Biochemist: The target is a PepSY domain-containing protein from Methylobacterium, possibly just one domain of it, and the binder is a nanobody.

Target sequence: MTPRETGQIPPTALADGRVGADWMPAAEIRQRLLDTGYTSVTELKPDDGLWDGKGIKNGMEVRFHVDPRTGAMLSERADD

Starting binder: EVQLVESGGGLVQAGGSLRLSCVASGINVDDYYLAWYRQPPGNERDWVATIGGDLINYADSVKGRFTVSRDNAKNTLYLQMNSLEPEDTATYYCWDVDDRIWGQGTLVTVSS

Structure prediction before any mutation:
Amino acid sequence: MTPRETGQIPPTALADGRVGADWMPAAEIRQRLLDTGYTSVTELKPDDGLWDGKGIKNGMEVRFHVDPRTGAMLSERADD
Amino acid sequence: EVQLVESGGGLVQAGGSLRLSCVASGINVDDYYLAWYRQPPGNERDWVATIGGDLINYADSVKGRFTVSRDNAKNTLYLQMNSLEPEDTATYYCWDVDDRIWGQGTLVTVSS
Repeated sequence: MTPRETGQIPPTALADGRVGADWMPAAEIRQRLLDTGYTSVTELKPDDGLWDGKGIKNGMEVRFHVDPRTGAMLSERADD
Repeated sequence: EVQLVESGGGLVQAGGSLRLSCVASGINVDDYYLAWYRQPPGNERDWVATIGGDLINYADSVKGRFTVSRDNAKNTLYLQMNSLEPEDTATYYCWDVDDRIWGQGTLVTVSS
């Protein structure tokens, strides 16, 4: 178990965010989420070929998955 | 066990239309996030469309031409493809985003 406090970026996550030449970087994914109504992005990591994360949207904690090549939202569920 | 089975692919002339089907078992299409991806020959799989919850979204290259929908009674996901172009030639895959399960794919070939 390697829990880190919110706001820390794991050293390899930024490198993995650019693993495919065609992957959108984590910084760009984060900015797009903030532009579409998230007030914060509290987690963002590569997981099994997708960007996997959590954020706050409309005052609610939301878990999401994003296509790494297009930045498209693939799923968005409340994280009770 | 989750299974997804695509059908409806084939050869069509540019400007034509096709409707792809993805019949699901082991899940209820109404309760899951589902997507269409396509793999052009010699290339990686590209996202096409997503449906789930209140989310319906399309890749810019297909917006206005393709429509994703569900029929809950038949437990089936559809992709209606209009105004097809040769660049739409690909194997189309249905994907269960929640379970990370792919269908077998259905080939669409668009001739000029």

What does the site look like?

Structural biologist: It combines strands and loops. Target L50, M73 and L74 offer nonpolar surface, alongside H65, acidic D47, D48 and D67, and basic R69 and R77. Both the nanobody's framework and its CDR loops reach it. Numbering runs sequentially along each chain, without an antibody scheme. All the structures and binding effects we discuss are computed, not measured.

Biochemist: The starting binder is our running best. How do D31T, Y33N, T50D and R100E together affect binding?

Structural biologist: Unfavourably: predicted binding suffers greatly. Originally, binder D31 and Y33 engage the target's S75 to R77 stretch, binder T50 rests on target L74, and binder R100 forms a salt bridge with target D48. The variant has no reliable pose. Putting acids beside a leucine and an aspartate could hurt, but no substitution is isolated.

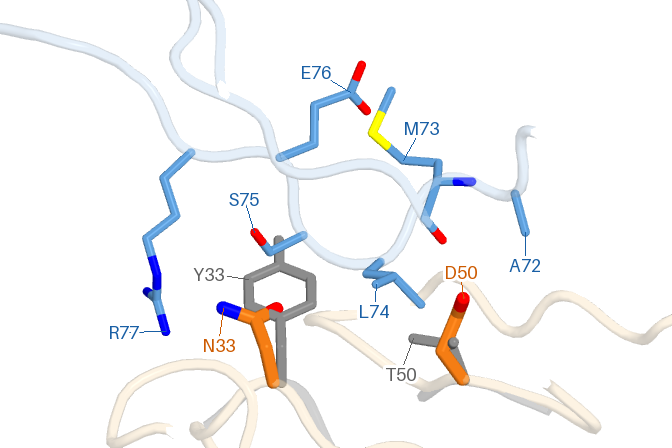
Y33N and T50D on the earlier pose near target A72 to R77, with old side chains gray, new ones orange and target residues blue. Only one of the repeated predictions is pictured each time, with dashes for its possible hydrogen bonds; some don't hold up in repeat predictions, and the text doesn't count them.

Biochemist: Does the Y33Q variant bind more tightly than the running best?

Structural biologist: No; predicted binding is far weaker. In CDR1, Y33 lies against target S75, E76 and R77 and hydrogen-bonds to the E76 backbone. With glutamine, the binder cannot be placed confidently. Glutamine can still make hydrogen bonds, so the missing ring probably matters.

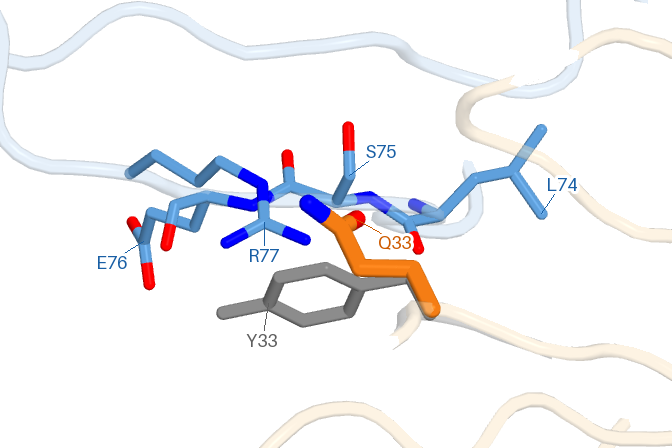
Y33Q on the earlier pose, beside target L74 to R77.

Biochemist: Is binding enhanced by T50K?

Structural biologist: No, it is predicted to be greatly diminished. This CDR2 threonine sits against target L74, and no dependable arrangement emerges with lysine. A long, charged side chain may fit poorly against that nonpolar surface.

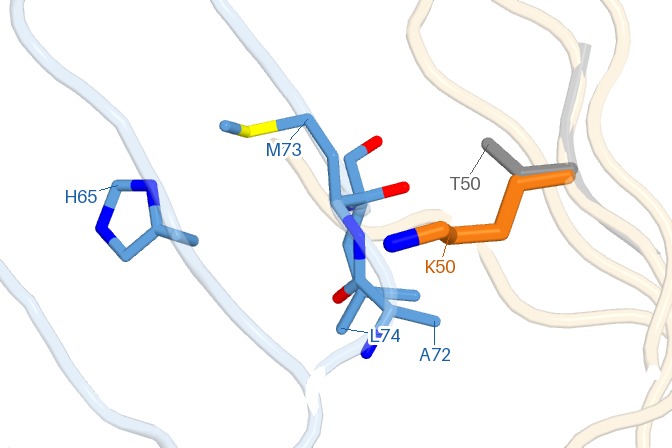
T50K on the earlier pose, near target H65, M73 and L74.

Biochemist: How would you characterise the effect of D98Q?

Structural biologist: Unfavourable: modelled binding suffers. D98 in CDR3 forms a salt bridge with target R77. Neutral glutamine cannot, and the binder adopts a different pose in which Q98 only grazes target R32. The charge pair may help set the orientation.

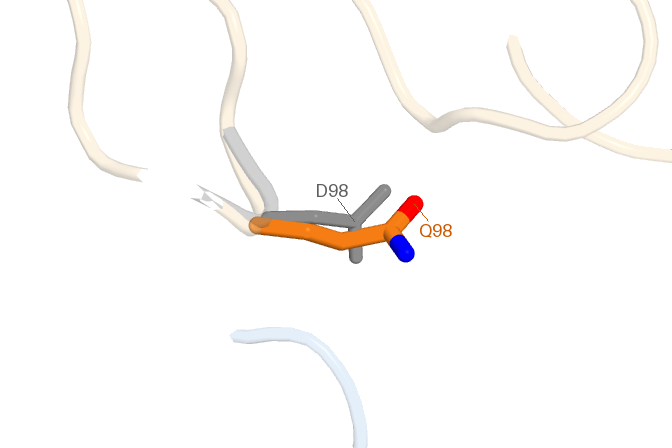
D98Q, with the old binder overlaid on the new pose and no target residue close enough to draw.

Biochemist: Does the variant with V29S, D31S, Y32V and N57I bind more tightly?

Structural biologist: No; binding is computed to be much weaker. Binder V29 and N57 have no lasting target contact, while Y32 brushes target R77 and D31 bonds to it through the binder's backbone. These sparse contacts do not explain why the variant lacks a convincing pose, though CDR1 might change shape.

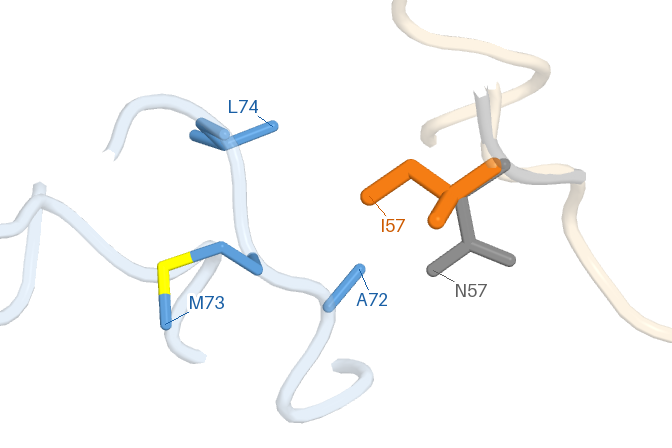
N57I on the earlier pose, near target A72, M73 and L74.

Biochemist: Do Y33F, T50R, L55I and D98L enhance binding?

Structural biologist: No, predicted binding falls steeply. The original side chains meet the target from M73 to R77; where their replacements sit is uncertain. Phenylalanine lacks the tyrosine hydroxyl, arginine brings bulk and charge toward target L74, and leucine cannot form a salt bridge with target R77. Any of the substitutions could contribute.

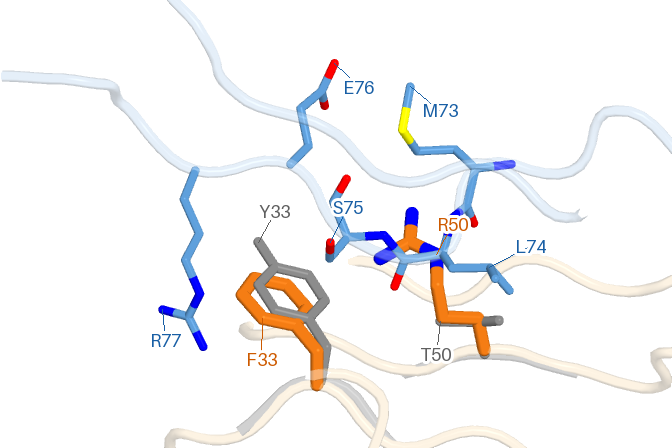
Y33F and T50R on the earlier pose, beside target M73 to R77.

Biochemist: What is the effect of V97P?

Structural biologist: Unfavourable: binding is expected to suffer. Proline in CDR3 keeps valine's contact with target L74. Binder W95 also gains that leucine, and binder D98 adds hydrogen bonds to target H65 and S75. The contacts do not explain the decline, a reminder that extra contacts need not make a better design.

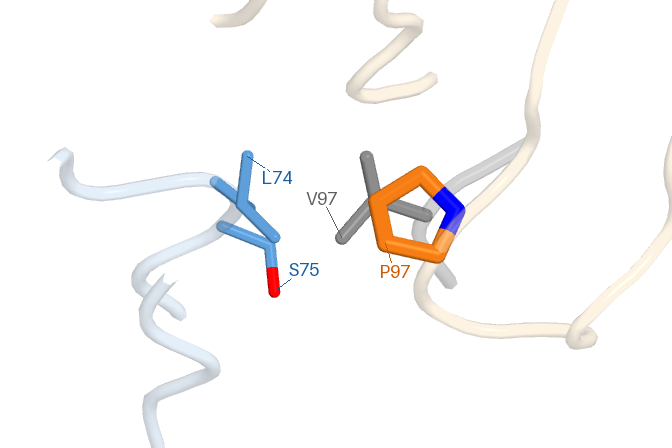
V97P in the new pose, beside target L74 and S75.

Biochemist: Does the W95F variant bind more tightly?

Structural biologist: Yes, it is predicted to bind more tightly. Either ring at this CDR3 position rests on target L50. With phenylalanine, binder Y37 gains packing against target D67, and binder V97 against target H65. The smaller ring may let its neighbours settle closer. W95F is carried forward in the running best.

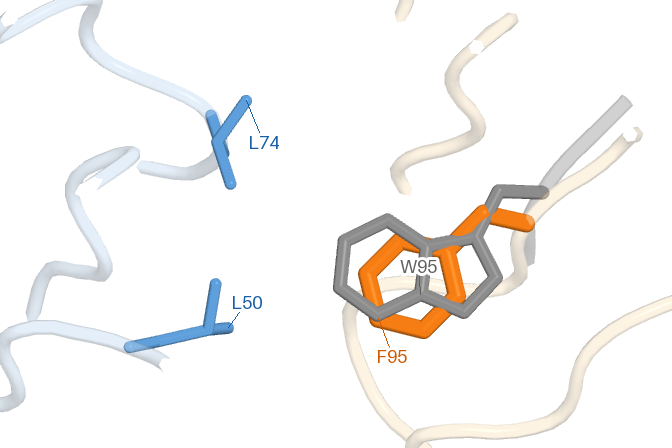
W95F beside target L50 and L74.

Biochemist: Is binding enhanced by adding Y33T, L55I, V97I and D98E?

Structural biologist: No, it is sharply diminished in the prediction. In the running best, binder L55 and V97 both touch target L74, while binder Y33 and D98 engage target R77. The variant yields no trustworthy pose. Losing the ring at 33 is a plausible cause, although the conservative substitutions also alter shape or reach.

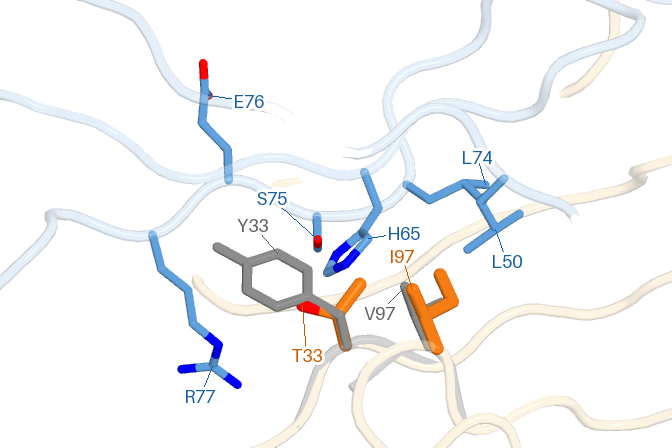
V97I and Y33T on the earlier pose, near target H65 and L74 to R77.

Biochemist: Characterise the effect of D31S, Y32V, G52R and D99R.

Structural biologist: Strongly unfavourable for predicted binding. Binder D31 and Y32 contact target R77, the latter only lightly, and binder G52 and D99 have no regular partner. The new contacts cannot be assigned. Added positive charge might repel target R77, but D31S and Y32V also appear together in an earlier poor variant.

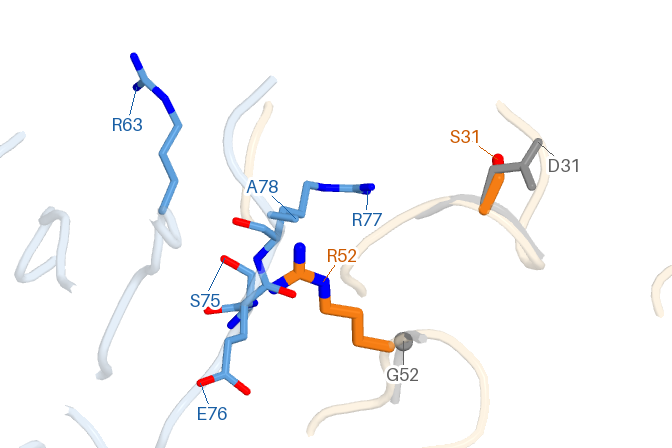
G52R and D31S on the earlier pose, near target R63 and S75 to A78.

Biochemist: With Y33F, L55D, F95L and R100K, is binding tighter?

Structural biologist: No; modelled binding is weaker. Binder F33 keeps its packing but loses the hydrogen bond to target E76. Binder D55 gives up target M73 and L74, and binder L95 gives up target L50. Binder K100 forms salt bridges with target D47 and D52 instead of D47 and D48, and lacks arginine's hydrogen bonds and L50 contact. These losses seem to outweigh binder V97's new contact with target S75.

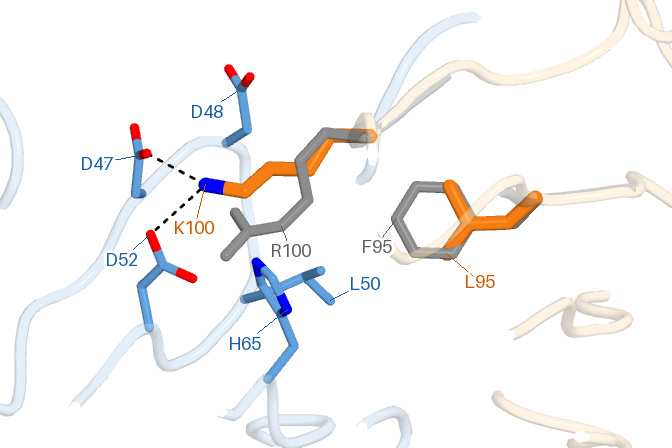
R100K and F95L in the new pose, near target D47, D48, L50, D52 and H65.

Biochemist: Does Y33A enhance binding?

Structural biologist: No, computed binding is greatly diminished. Alanine touches only target S75, losing tyrosine's packing with E76 and R77 and its bond to the target backbone. A methyl group appears too small to cover this strand.

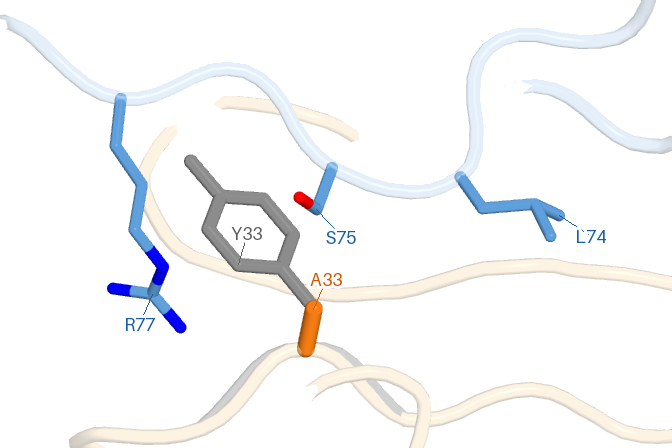
Y33A in the new pose, beside target L74, S75 and R77.

Biochemist: What effect do Y33V, T50I, F95I and V97I have?

Structural biologist: A very unfavourable one: predicted binding suffers badly. The old residues cover target L50, H65 and L74 to R77, whereas the variant has no well-defined placement. All the replacements are nonpolar, but two aromatic rings disappear, suggesting that hydrophobicity needs a suitable shape as well.

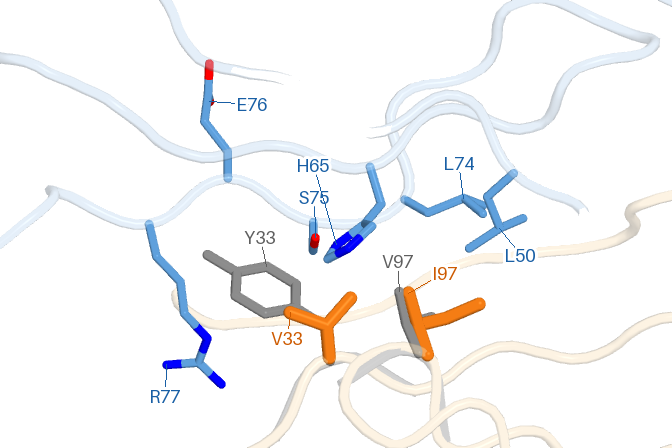
Y33V and V97I on the earlier pose, near target L50, H65 and L74 to R77.

Biochemist: Does the D54S variant bind more tightly?

Structural biologist: No, predicted binding is essentially unchanged. Neither side chain at this CDR2 position keeps contact with the target, which probably explains the indifference. The running best retains D54.

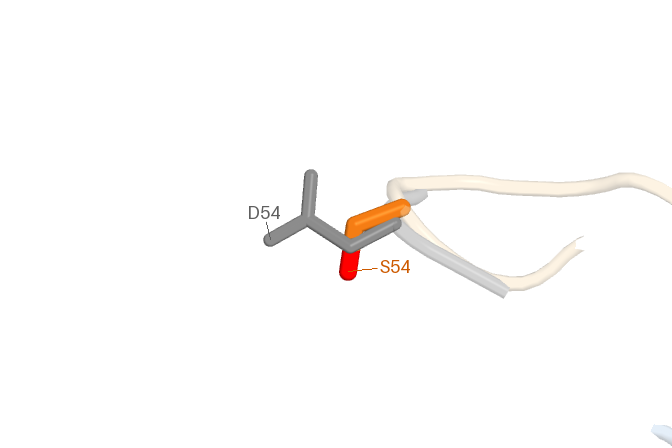
D54S, with no target residue near enough to draw.

Biochemist: Is binding enhanced by N28D, Y33W, V97P and R100Y?

Structural biologist: Yes, it is predicted to be enhanced, and this variant becomes the running best. Binder W33 covers target M73 through E76, leaving R77 but preserving the bond to the E76 backbone. Binder P97 touches target L74 and S75 instead of H65 and L74. Binder Y100 gives up arginine's salt bridges and backbone bonds with target D47 and D48, yet lies against D48, L50 and H65 and still hydrogen-bonds to H65. Position 28 makes no persistent contact either way.

Elsewhere, binder Y37 gains target L74, and binder T50 and D98 gain hydrogen bonds to the target's M73 backbone and H65, respectively. Binder W47 loses target L74, and binder L55 loses target M73. Broad rings may suit this surface, but no single substitution earns the credit. V97P alone hurts the starting binder, so its effect may depend on its neighbours, or the others may outweigh it.

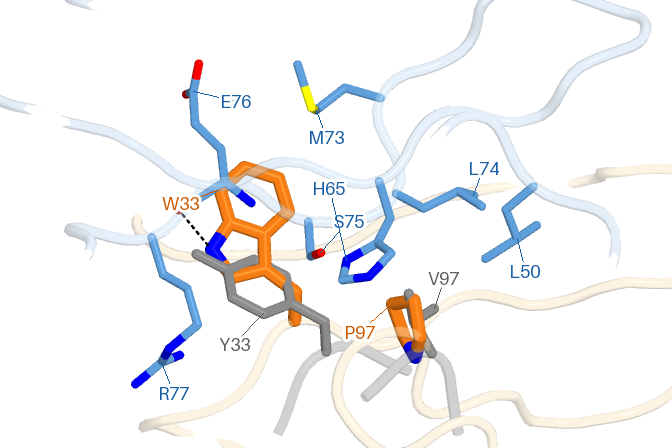
Y33W and V97P near target L50, H65 and M73 to R77.

Biochemist: How does P97L affect binding?

Structural biologist: Unfavourably: expected binding drops a long way. Proline nestles against target L74 and S75, and with leucine no credible pose emerges. The longer side chain may crowd that spot, or CDR3 may miss proline's backbone constraint.

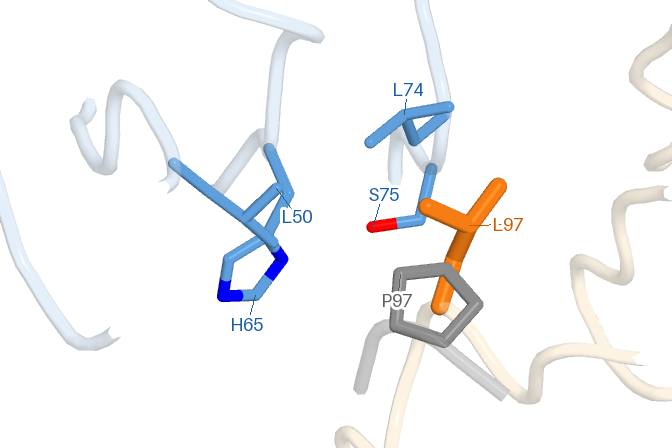
P97L on the earlier pose, near target L50, H65, L74 and S75.

Biochemist: Does the variant with D31Q, W33L, P97T and Y100T bind more tightly?

Structural biologist: No; predicted binding is far weaker. Binder D31, W33 and P97 line target M73 to R77, and binder Y100 covers target D48, L50 and H65. The variant's contacts are unresolved. Removing both rings probably costs packing, though the substitutions cannot be separated.

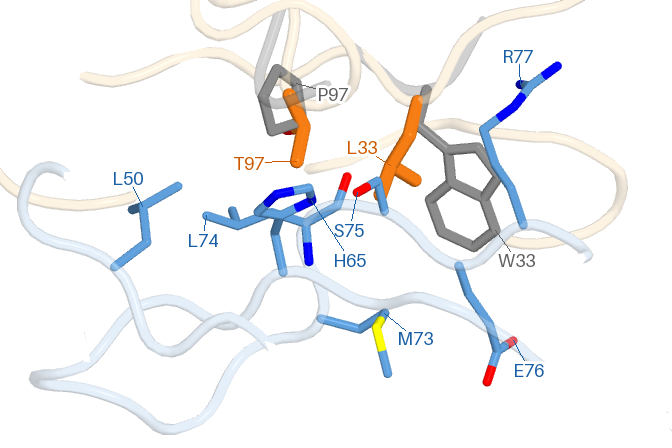
W33L and P97T on the earlier pose, near target L50, H65 and M73 to R77.

Biochemist: Which design is best overall?

Structural biologist: The one carrying N28D, Y33W, W95F, V97P and R100Y. It is predicted to bind far better than the start, with moderate confidence in its interface.

Final binder: EVQLVESGGGLVQAGGSLRLSCVASGIDVDDYWLAWYRQPPGNERDWVATIGGDLINYADSVKGRFTVSRDNAKNTLYLQMNSLEPEDTATYYCFDPDDYIWGQGTLVTVSS

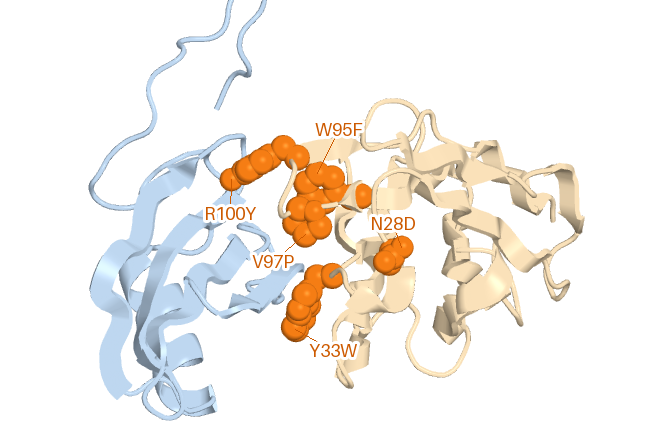
The whole final complex, with the target pale blue, the binder pale orange and side chains that differ from the start as orange spheres.

Biochemist: What does this target want from a binder?

Structural biologist: The predictions favour an aromatic ring able to donate a hydrogen bond at binder position 33, lying along target M73 to E76. In CDR3, they favour phenylalanine at 95 against target L50, a compact residue at 97 against target L74, and aspartate at 98 paired with target R77. Tyrosine at 100 suits target L50 and H65, though it, W33 and P97 are favoured only as part of a combination.

The supporting contacts come from a small, uncharged T50 against target L74, the backbone of binder D31 at target R77, and framework Y37, E44, R45 and W47 along the target's D67 to A72 loop, although no variant probes those framework residues. The predictions argue against removing the ring at 33, placing a long, charged residue at binder position 50, putting leucine at 97 or neutralising 98.